# Side-chain swaps in a nanobody designed against a tail assembly chaperone

The nanobody covers a mostly helical surface of the tail assembly chaperone from a Gammaproteobacteria bacterium. Leucine, isoleucine, phenylalanine and methionine side chains form a hydrophobic patch there, bordered by charged residues and a loop with accessible backbone groups.

Target sequence: MTKEEIPIIRIEVPAEFGDAYDGAEGRQWVERRQRISGKLLVELKGLDAKITDEDAFKIISKNLAEVILDWNLEGDKGALPKPRGNPKAFQALFDSDYRLMDWVASLPFFSMARLLEQIQEKN

Starting nanobody sequence: QVQLQESGGGLVEAGGSLRLSCLGSGLLFNLYSMGWFRQAPGKEREFVASISRDGGTTNYADSVKGRFTISRDNAKNTVYLQMSSLKPEDTAVYYCAGRGPFGVTVWGQGTQVTVSS

Predicted structure:
């Protein structure tokens, strides 16, 4: 029985990706856990440079599925699968927009200060 | 987003040496192949050197072979370009670049190298 809400931060797709990520309900976004375990960061930072891209992708996607909890991202064929607990959602994201996948894969490593820089506050 | 920051540029006499550094503030640095590019005024950016993720494979432009050495230290998230026997035609802004496991290329801001005769 789970009673506790997981603290999250919602991060909008950066403006540098252009207007394709603007929707009728606002700019598309990704939600990440606010706290990232040190164990997860050590695992990702410690990936062997000789690992294949395929194996790296699997490990990265599995770890991302633990910390990227929701998004409203869309691809050419509509809404992308939800990411929580779902490594395959990151394959779908990659197939849709490899640059956006790279950005999403970097999110667990951003400090709160850097994430706040990406959050637009003015109107 | 991985950010790259170059340092070590400056003014040097022909025949001299410089060592450029590129610090990757980034999280999957071990999975980036890295390279150096340069751009002289009025010219297109050109390839200088590249190095594989683990440092085992390097490539060089013909114009720098035997004079420049690329290396990396993954523990320090840093790529180096050791330049020796510098010539006036090596004068350019030098850019660090990296290509990650998702195929995205990232670029540094550049560092000026000026070789005087």
């Amino acid at each position: 029985m789970t009673k506790e809400e997981i603290p999250i931060i919602r991060i909008e797709v950066p403006a540098e990706f252009g207007d394709a990520y603007d929707g009728a309900e606002g700019r598309q976004w990704v939600e990440r856990r606010q706290r990232i375990s040190g164990k997860l960061l050590v695992e990702l930072k410690g990936l062997d440079a000789k690992i294949t891209d395929e194996d790296a992708f699997k490990i990265i996607s599995k770890n991302l599925a633990e910390v990227i909890l929701d998004w409203n991202l869309e691809g050419d064929k509509g809404a992308l699968p939800k990411p929580r607990g779902n490594p395959k959602a990151f394959q779908a994201l990659f197939d849709s927009d490899y640059r956006l996948m790279d950005w999403v894969a970097s999110l667990p490593f951003f400090s709160m200060a850097r994430l706040l820089e990406q959050i637009q506050e003015k109107n | 987003q991985v950010q790259l920051q170059e340092s070590g540029g400056g003014l040097v006499e022909a025949g001299g040496s410089l060592r450029l550094s590129c610090l990757g503030s980034g999280l999957l640095f071990n999975l980036y192949s890295m390279g150096w590019f340069r751009q002289a005024p009025g010219k297109e950016r050109e390839f200088v050197a590249s190095i594989s993720r683990d440092g085992g494979t390097t490539n060089y432009a013909d114009s720098v072979k035997g004079r420049f050495t690329i290396s990396r230290d993954n523990a320090k998230n840093t790529v180096y370009l050791q330049m020796s026997s510098l010539k006036p035609e090596d004068t350019a802004v030098y850019y660090c670049a990296g290509r990650g496991p998702f195929g995205v290329t990232v670029w540094g801001q550049g560092t000026q190298v000026t070789v005087s005769s």

Residues are numbered sequentially along each chain, not by an antibody convention. Every structure and every effect on binding described here comes from computational prediction of the interface, with nothing measured.

In the starting design, the binder's first two complementarity-determining regions, CDR1 and CDR2, meet the target loop from Leu47 to Ile51, while CDR3 lies against the helices. Each step makes one swap in the template, meaning the best design so far.

## 1. Asparagine 30 to serine

Swapping asparagine 30 to serine in CDR1 is predicted to be very harmful. Asn30 hydrogen-bonds to the backbone of target Lys45 and Leu47 and rests against Ala49, whereas the variant cannot be placed reliably on the target. Serine is also polar, but probably too short to reproduce the bonds made by the amide.

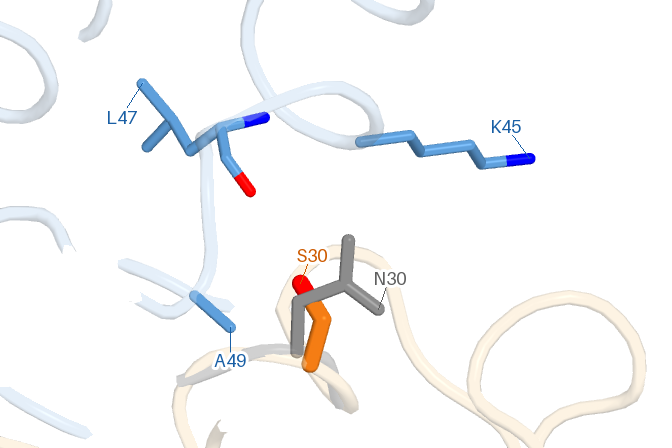
Asparagine 30 (gray) to serine (orange), overlaid on the template's pose, with target Lys45, Leu47 and Ala49 in blue. Each close-up shows one of several predicted models, with close polar atoms joined by dashes; some don't hold up in repeat predictions, and the text doesn't count them.

## 2. Phenylalanine 102 to leucine

Predicted affinity decreases sharply on changing phenylalanine 102 to leucine. This CDR3 ring sits in a pocket formed by target Phe57, Ile60, Phe94, Met101, Asp102 and Ala105. Leucine yields no dependable binding arrangement, which suggests that hydrophobicity is insufficient without the ring's size and flat shape.

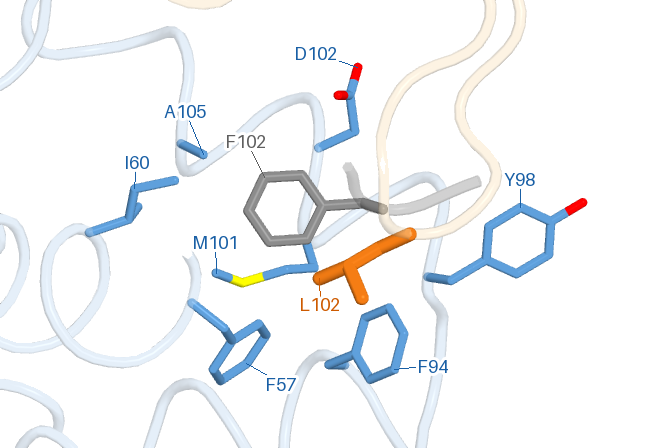
Phenylalanine 102 to leucine, overlaid on the template's pose among target Phe57, Ile60, Phe94 and Met101.

## 3. Arginine 53 to tyrosine

The CDR2 swap of arginine 53 to tyrosine gives a much poorer predicted binder. Arg53 forms a salt bridge with target Asp53, hydrogen-bonds to the Ile51 backbone and leans on Ala49. With tyrosine the binder's position becomes uncertain, plausibly because a rigid, neutral ring cannot replace a flexible cation beside the aspartate.

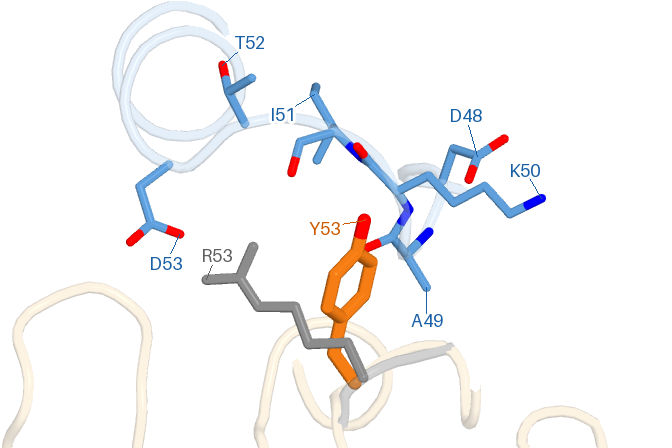
Arginine 53 to tyrosine, overlaid on the template's pose beside target Ala49, Ile51 and Asp53.

## 4. Tyrosine 32 to histidine

Changing tyrosine 32 to histidine in CDR1 comes out ahead in the prediction, and the variant becomes the template. Tyr32 only grazes target Asp102, and His32 has no consistent partner on the target. Elsewhere, binder Gln1 loses its backbone hydrogen bond to target Ser106. These contacts do not explain the gain.

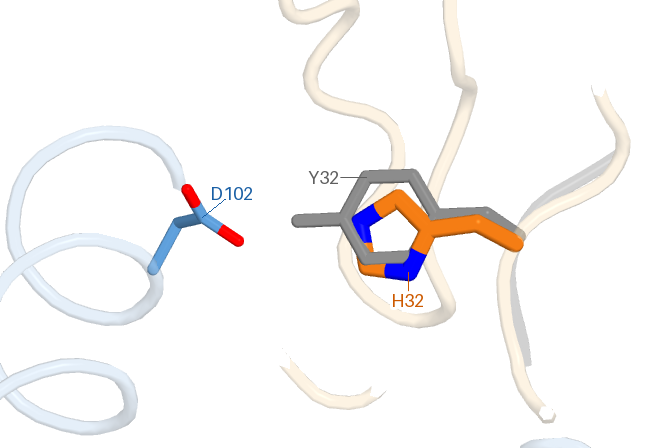
Tyrosine 32 to histidine, shown with target Asp102.

## 5. Leucine 31 to valine

With leucine 31 changed to valine, the design underperforms badly in silico. Leu31 in CDR1 makes a hydrophobic contact with target Leu47, while the variant has no well-defined placement. Valine is shorter and branches next to the backbone, so it may fail to reach the target loop.

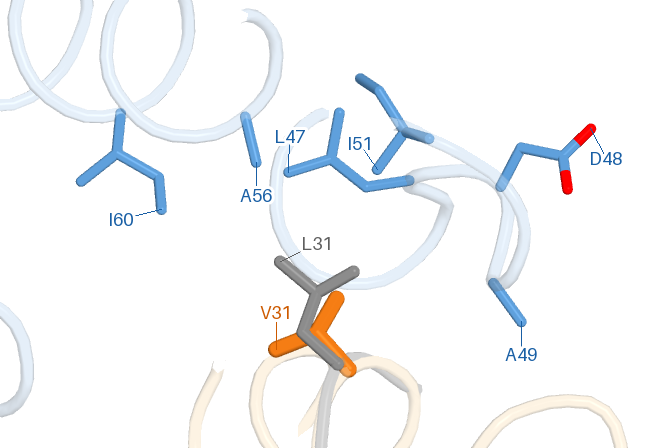
Leucine 31 to valine, overlaid on the template's pose near target Leu47, Ile51 and Ile60.

## 6. Leucine 31 to phenylalanine

Swapping leucine 31 to phenylalanine is predicted to be strongly harmful. The fit against target Leu47 gives way to a complex that cannot be modelled with confidence. Since both a smaller and a larger hydrophobic residue fare poorly, this site appears to select for shape.

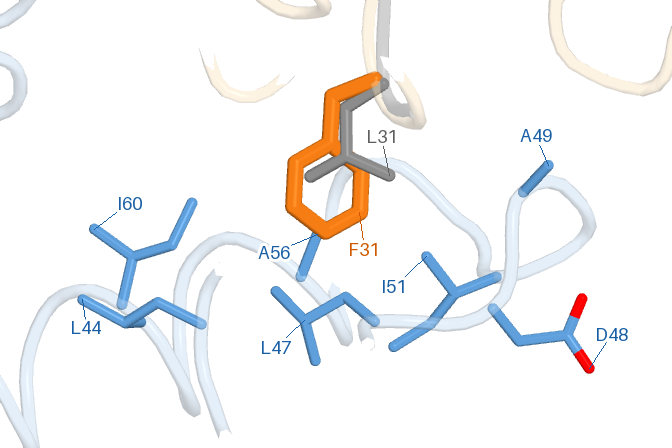
Leucine 31 to phenylalanine, overlaid on the template's pose near target Leu44, Leu47 and Ile60.

## 7. Proline 101 to threonine

The CDR3 swap of proline 101 to threonine comes out far behind in the prediction. Pro101 lies just within reach of target Asp53. The variant docks differently, with Thr101 making a backbone hydrogen bond to target Asp102 and touching Ser106. These new contacts belong to another arrangement, and apparently do not make up for leaving the original one.

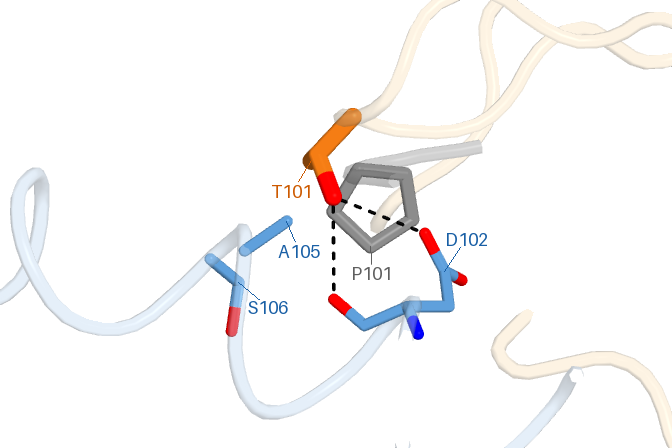
Proline 101 to threonine, with the template overlaid on the new pose near target Asp102, Ala105 and Ser106.

## 8. Leucine 27 to valine

Changing leucine 27 to valine in CDR1 causes a large decrease in predicted affinity. In the current template Leu27 only brushes target Phe109, yet the variant finds no reliable orientation. So light a contact hardly accounts for the loss; leucine may also help to shape CDR1.

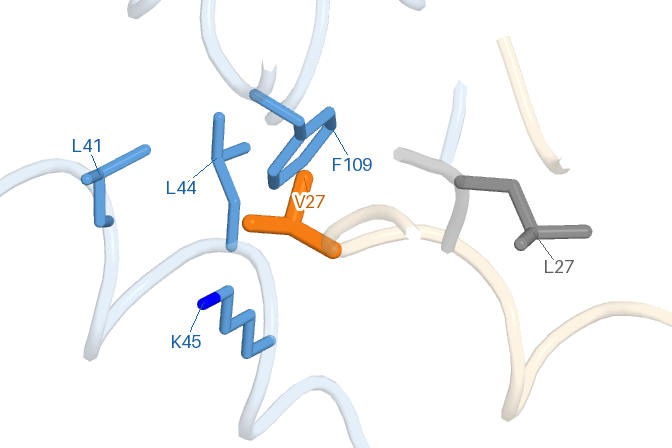
Leucine 27 to valine, overlaid on the template's pose near target Leu41, Leu44, Lys45 and Phe109.

## 9. Proline 101 to arginine

Swapping proline 101 to arginine makes a far poorer predicted binder. Proline's marginal contact with target Asp53 might suggest an opening for a salt bridge, but no trustworthy complex emerges with arginine. Its long, charged side chain may be hard to accommodate so close to the hydrophobic pocket holding binder Phe102.

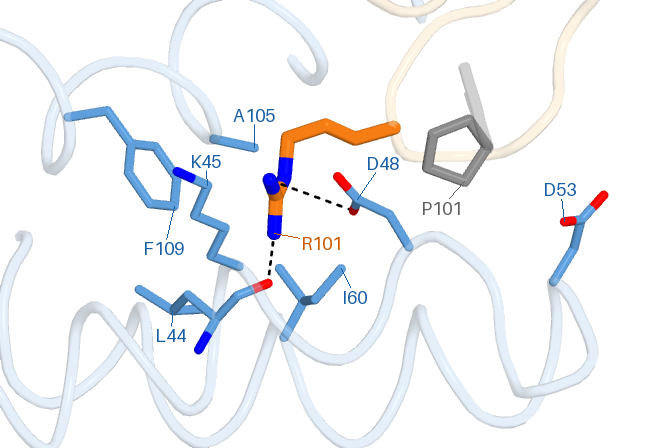
Proline 101 to arginine, with target residues including Asp48, Asp53, Ile60 and Phe109.

## 10. Proline 101 to valine

The change of proline 101 to valine is predicted to be harmless but brings no clear gain, so the template keeps proline. Val101 sits against target Asp53, which proline scarcely reaches. The proline ring thus seems dispensable. Valine also resembles threonine in shape, so their different outcomes point to a preference for a nonpolar side chain.

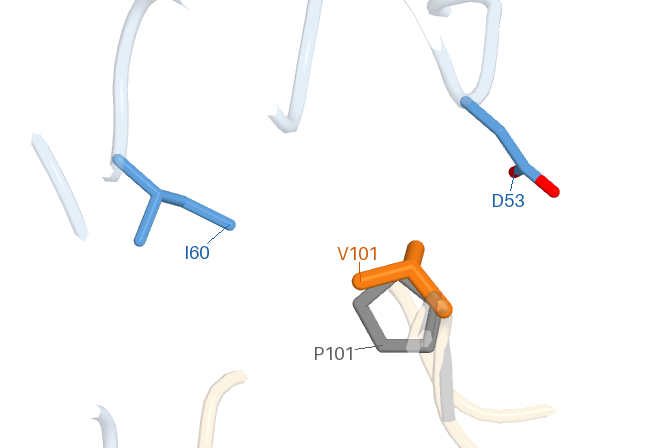
Proline 101 to valine, shown with target Asp53 and Ile60.

## 11. Proline 101 to isoleucine

Predicted affinity increases on swapping proline 101 to isoleucine, which joins His32 in the template. Where proline made only glancing contact, Ile101 lies against both target Asp53 and Ala56, and binder Gln1 gains a contact with target Phe110. Isoleucine has one more carbon than valine, which probably lets it cover more of the target helix.

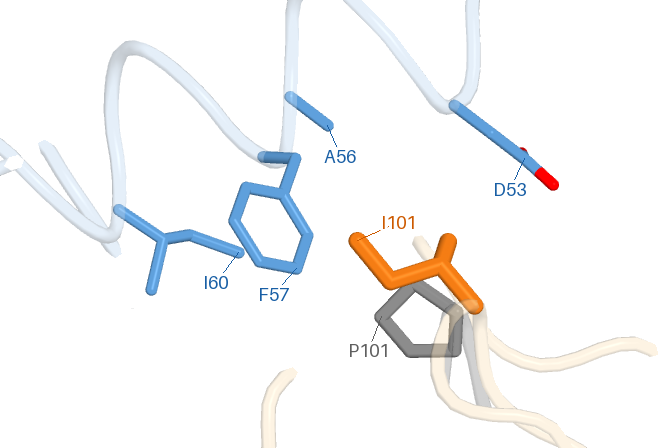
Proline 101 to isoleucine, shown with target Asp53, Ala56, Phe57 and Ile60.

## 12. Phenylalanine 102 to tyrosine

Changing phenylalanine 102 to tyrosine greatly underperforms the new template in silico. Phenylalanine is surrounded by target side chains including Phe57, Ile60, Phe94 and Met101, whereas the tyrosine variant has no convincing bound position. The added hydroxyl probably crowds the pocket or is buried without a hydrogen-bonding partner.

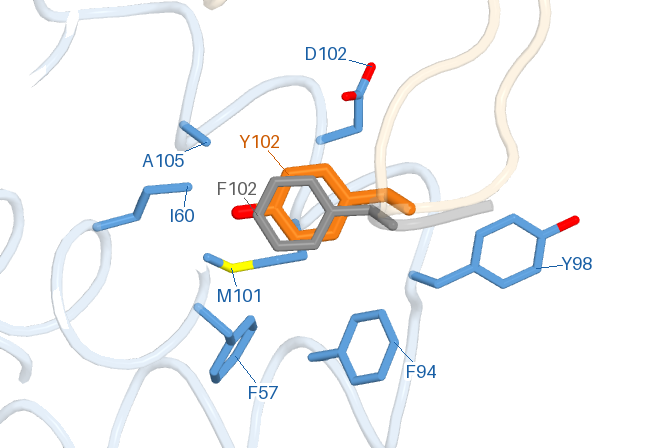
Phenylalanine 102 to tyrosine, with target residues including Phe57, Phe94, Tyr98 and Met101.

## 13. Leucine 31 to glutamate

The swap of leucine 31 to glutamate comes out far behind in the prediction. Leucine's contact with target Leu47 is nonpolar, and glutamate leaves the binder's placement unresolved. Stripping water from a carboxylate is costly, and a leucine neighbour presumably offers little in return.

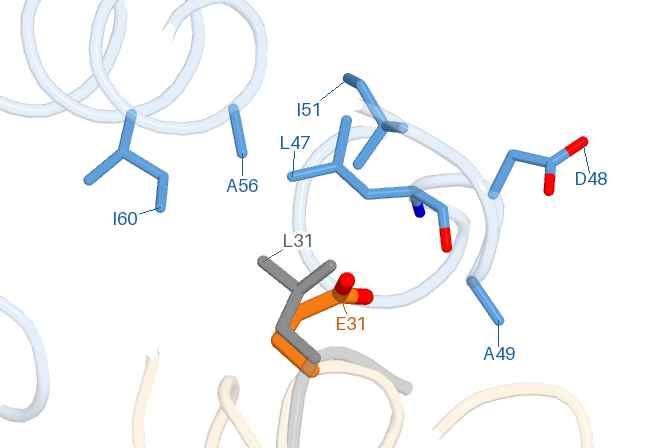
Leucine 31 to glutamate, overlaid on the template's pose near target Leu47, Asp48 and Ile51.

## 14. Glycine 26 to valine

Swapping glycine 26 to valine in CDR1 is predicted to be harmful. Gly26 skims target Ser106 and Phe109, while Val26 makes no lasting contact, although binder Leu27 now settles against Phe109. The contacts leave the loss unexplained; a side chain branched close to the backbone may suit this part of the loop poorly.

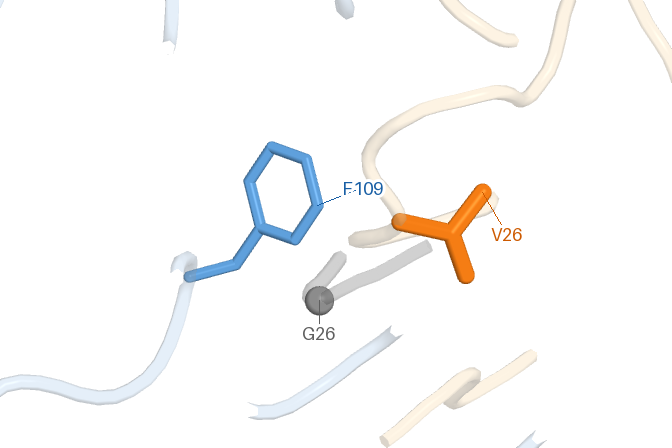
Glycine 26 to valine, shown with target Phe109.

## 15. Phenylalanine 102 to alanine

Predicted affinity decreases steeply with the change of phenylalanine 102 to alanine. The ring spans the pocket from target Phe57 and Ile60 to Phe94 and Met101, and without it no credible docking is found. A methyl group would leave most of that space empty.

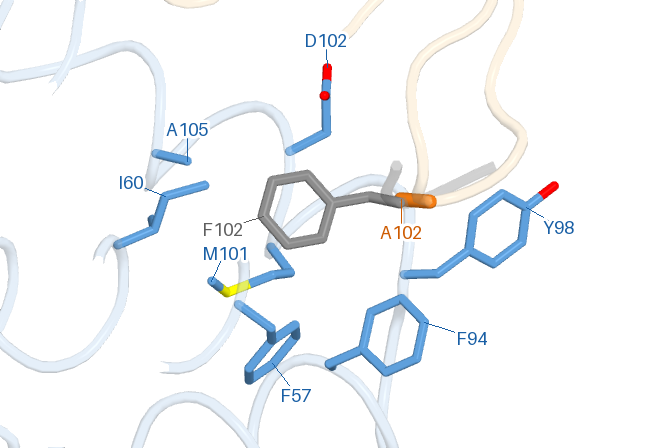
Phenylalanine 102 to alanine, overlaid on the template's pose among target Phe57, Ile60, Phe94 and Met101.

## 16. Arginine 53 to lysine

Changing arginine 53 to lysine gives a poorer predicted binder. In this template Arg53 contacts target Ala49 and pairs with Asp53. Lysine keeps both interactions and adds a hydrogen bond to the target's Ile51 backbone, so the contacts do not account for the decline. The loss is smaller than with tyrosine, consistent with charge mattering and arginine's broad guanidinium group supplying it best.

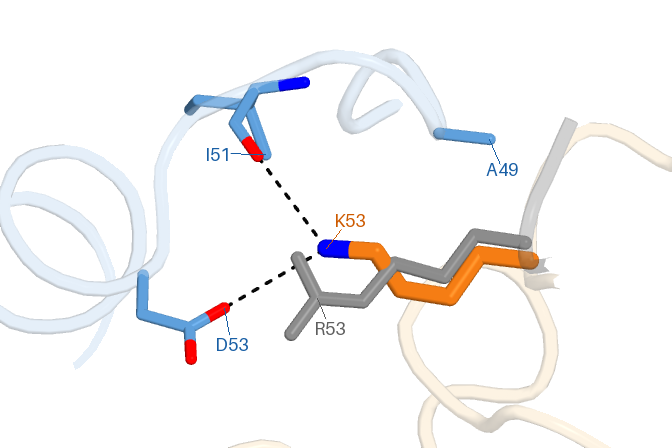
Arginine 53 to lysine, shown with target Ala49, Ile51 and Asp53.

## 17. Glycine 26 to aspartate

The swap of glycine 26 to aspartate leaves predicted affinity about level and is not carried forward. Unlike glycine, Asp26 rests against target Phe109 and Phe110 and forms a salt bridge with Arg114. Binder Gln1, however, loses its own contact with Phe110. That loss, with the cost of partly burying a charge, may cancel the gains.

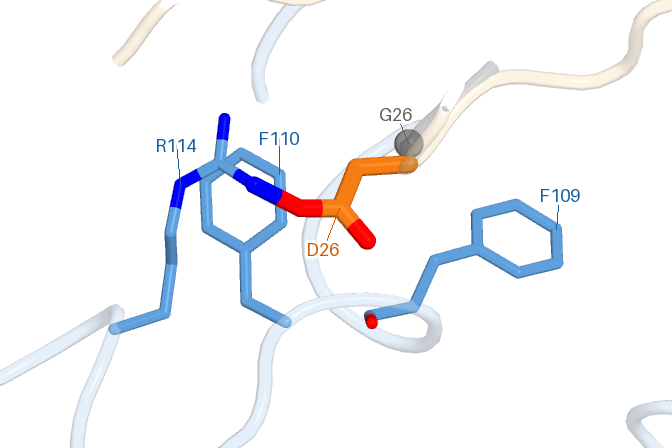
Glycine 26 to aspartate, shown with target Phe109, Phe110 and Arg114.

## 18. Leucine 31 to valine

Swapping leucine 31 to valine, now in the template containing Ile101, is predicted to be very harmful. Leucine's contact with target Leu47 disappears, and valine finds no regular partner. The binder also shifts, and its Asp54 loses contact with target Lys50. Leu31 therefore seems to help seat both CDR1 and CDR2 on the target loop.

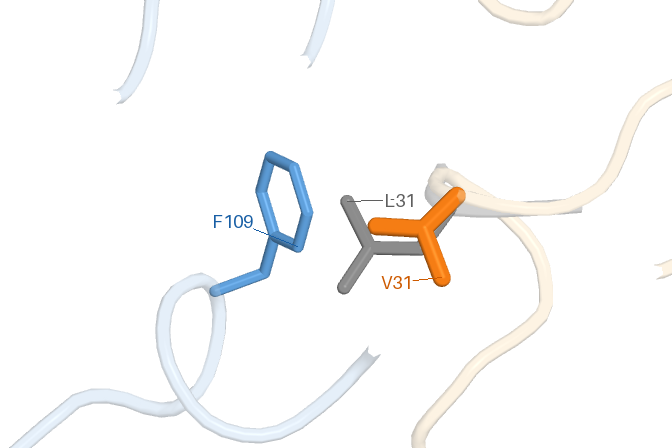
Leucine 31 to valine, with the template overlaid on the new pose and target Phe109 shown.

## The resulting design and what the target favors

The best design is the template from step 11, which carries tyrosine 32 to histidine and proline 101 to isoleucine. It is a far better predicted binder than the starting nanobody, and its interface is modelled with confidence.

Final nanobody sequence: QVQLQESGGGLVEAGGSLRLSCLGSGLLFNLHSMGWFRQAPGKEREFVASISRDGGTTNYADSVKGRFTISRDNAKNTVYLQMSSLKPEDTAVYYCAGRGIFGVTVWGQGTQVTVSS

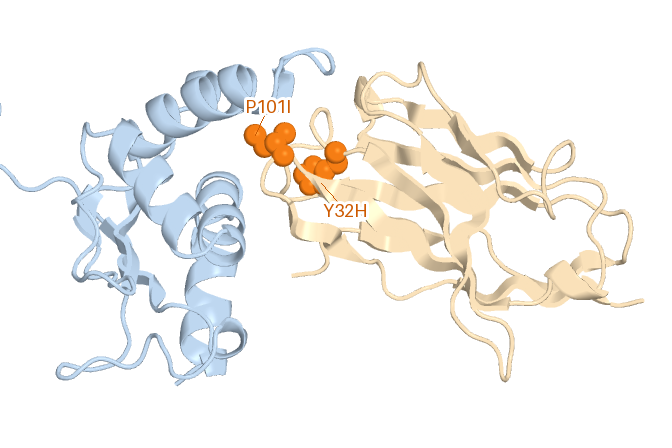
The whole final complex, with the target in pale blue, the binder in pale orange and the changed side chains, His32 and Ile101, as orange spheres.

In CDR3, the predictions favor phenylalanine at binder position 102, filling the pocket around target Phe57, Ile60, Phe94 and Met101. Beside it they favor a medium-sized nonpolar residue at 101, with isoleucine the best of those tried. Along the target loop they favor asparagine at binder position 30 for backbone hydrogen bonds, leucine at 31 against target Leu47, and arginine at 53 opposite target Asp53.

Leucine at binder position 27 and histidine at 32 are also preferred, for reasons the contacts do not reveal, while 26 accepts glycine or aspartate. Binder Leu28, Asp54 and Val104 contribute further contacts, but no swap tests them.

The predictions disfavor shrinking or hydroxylating the ring at 102, changing the size or charge of Leu31, shortening Asn30 and removing the positive charge at 53. They also count against threonine or arginine at 101 and valine at 26 or 27. Overall, they favor closely fitted hydrophobic side chains flanked by well-placed polar groups, and an added contact does not by itself raise predicted affinity.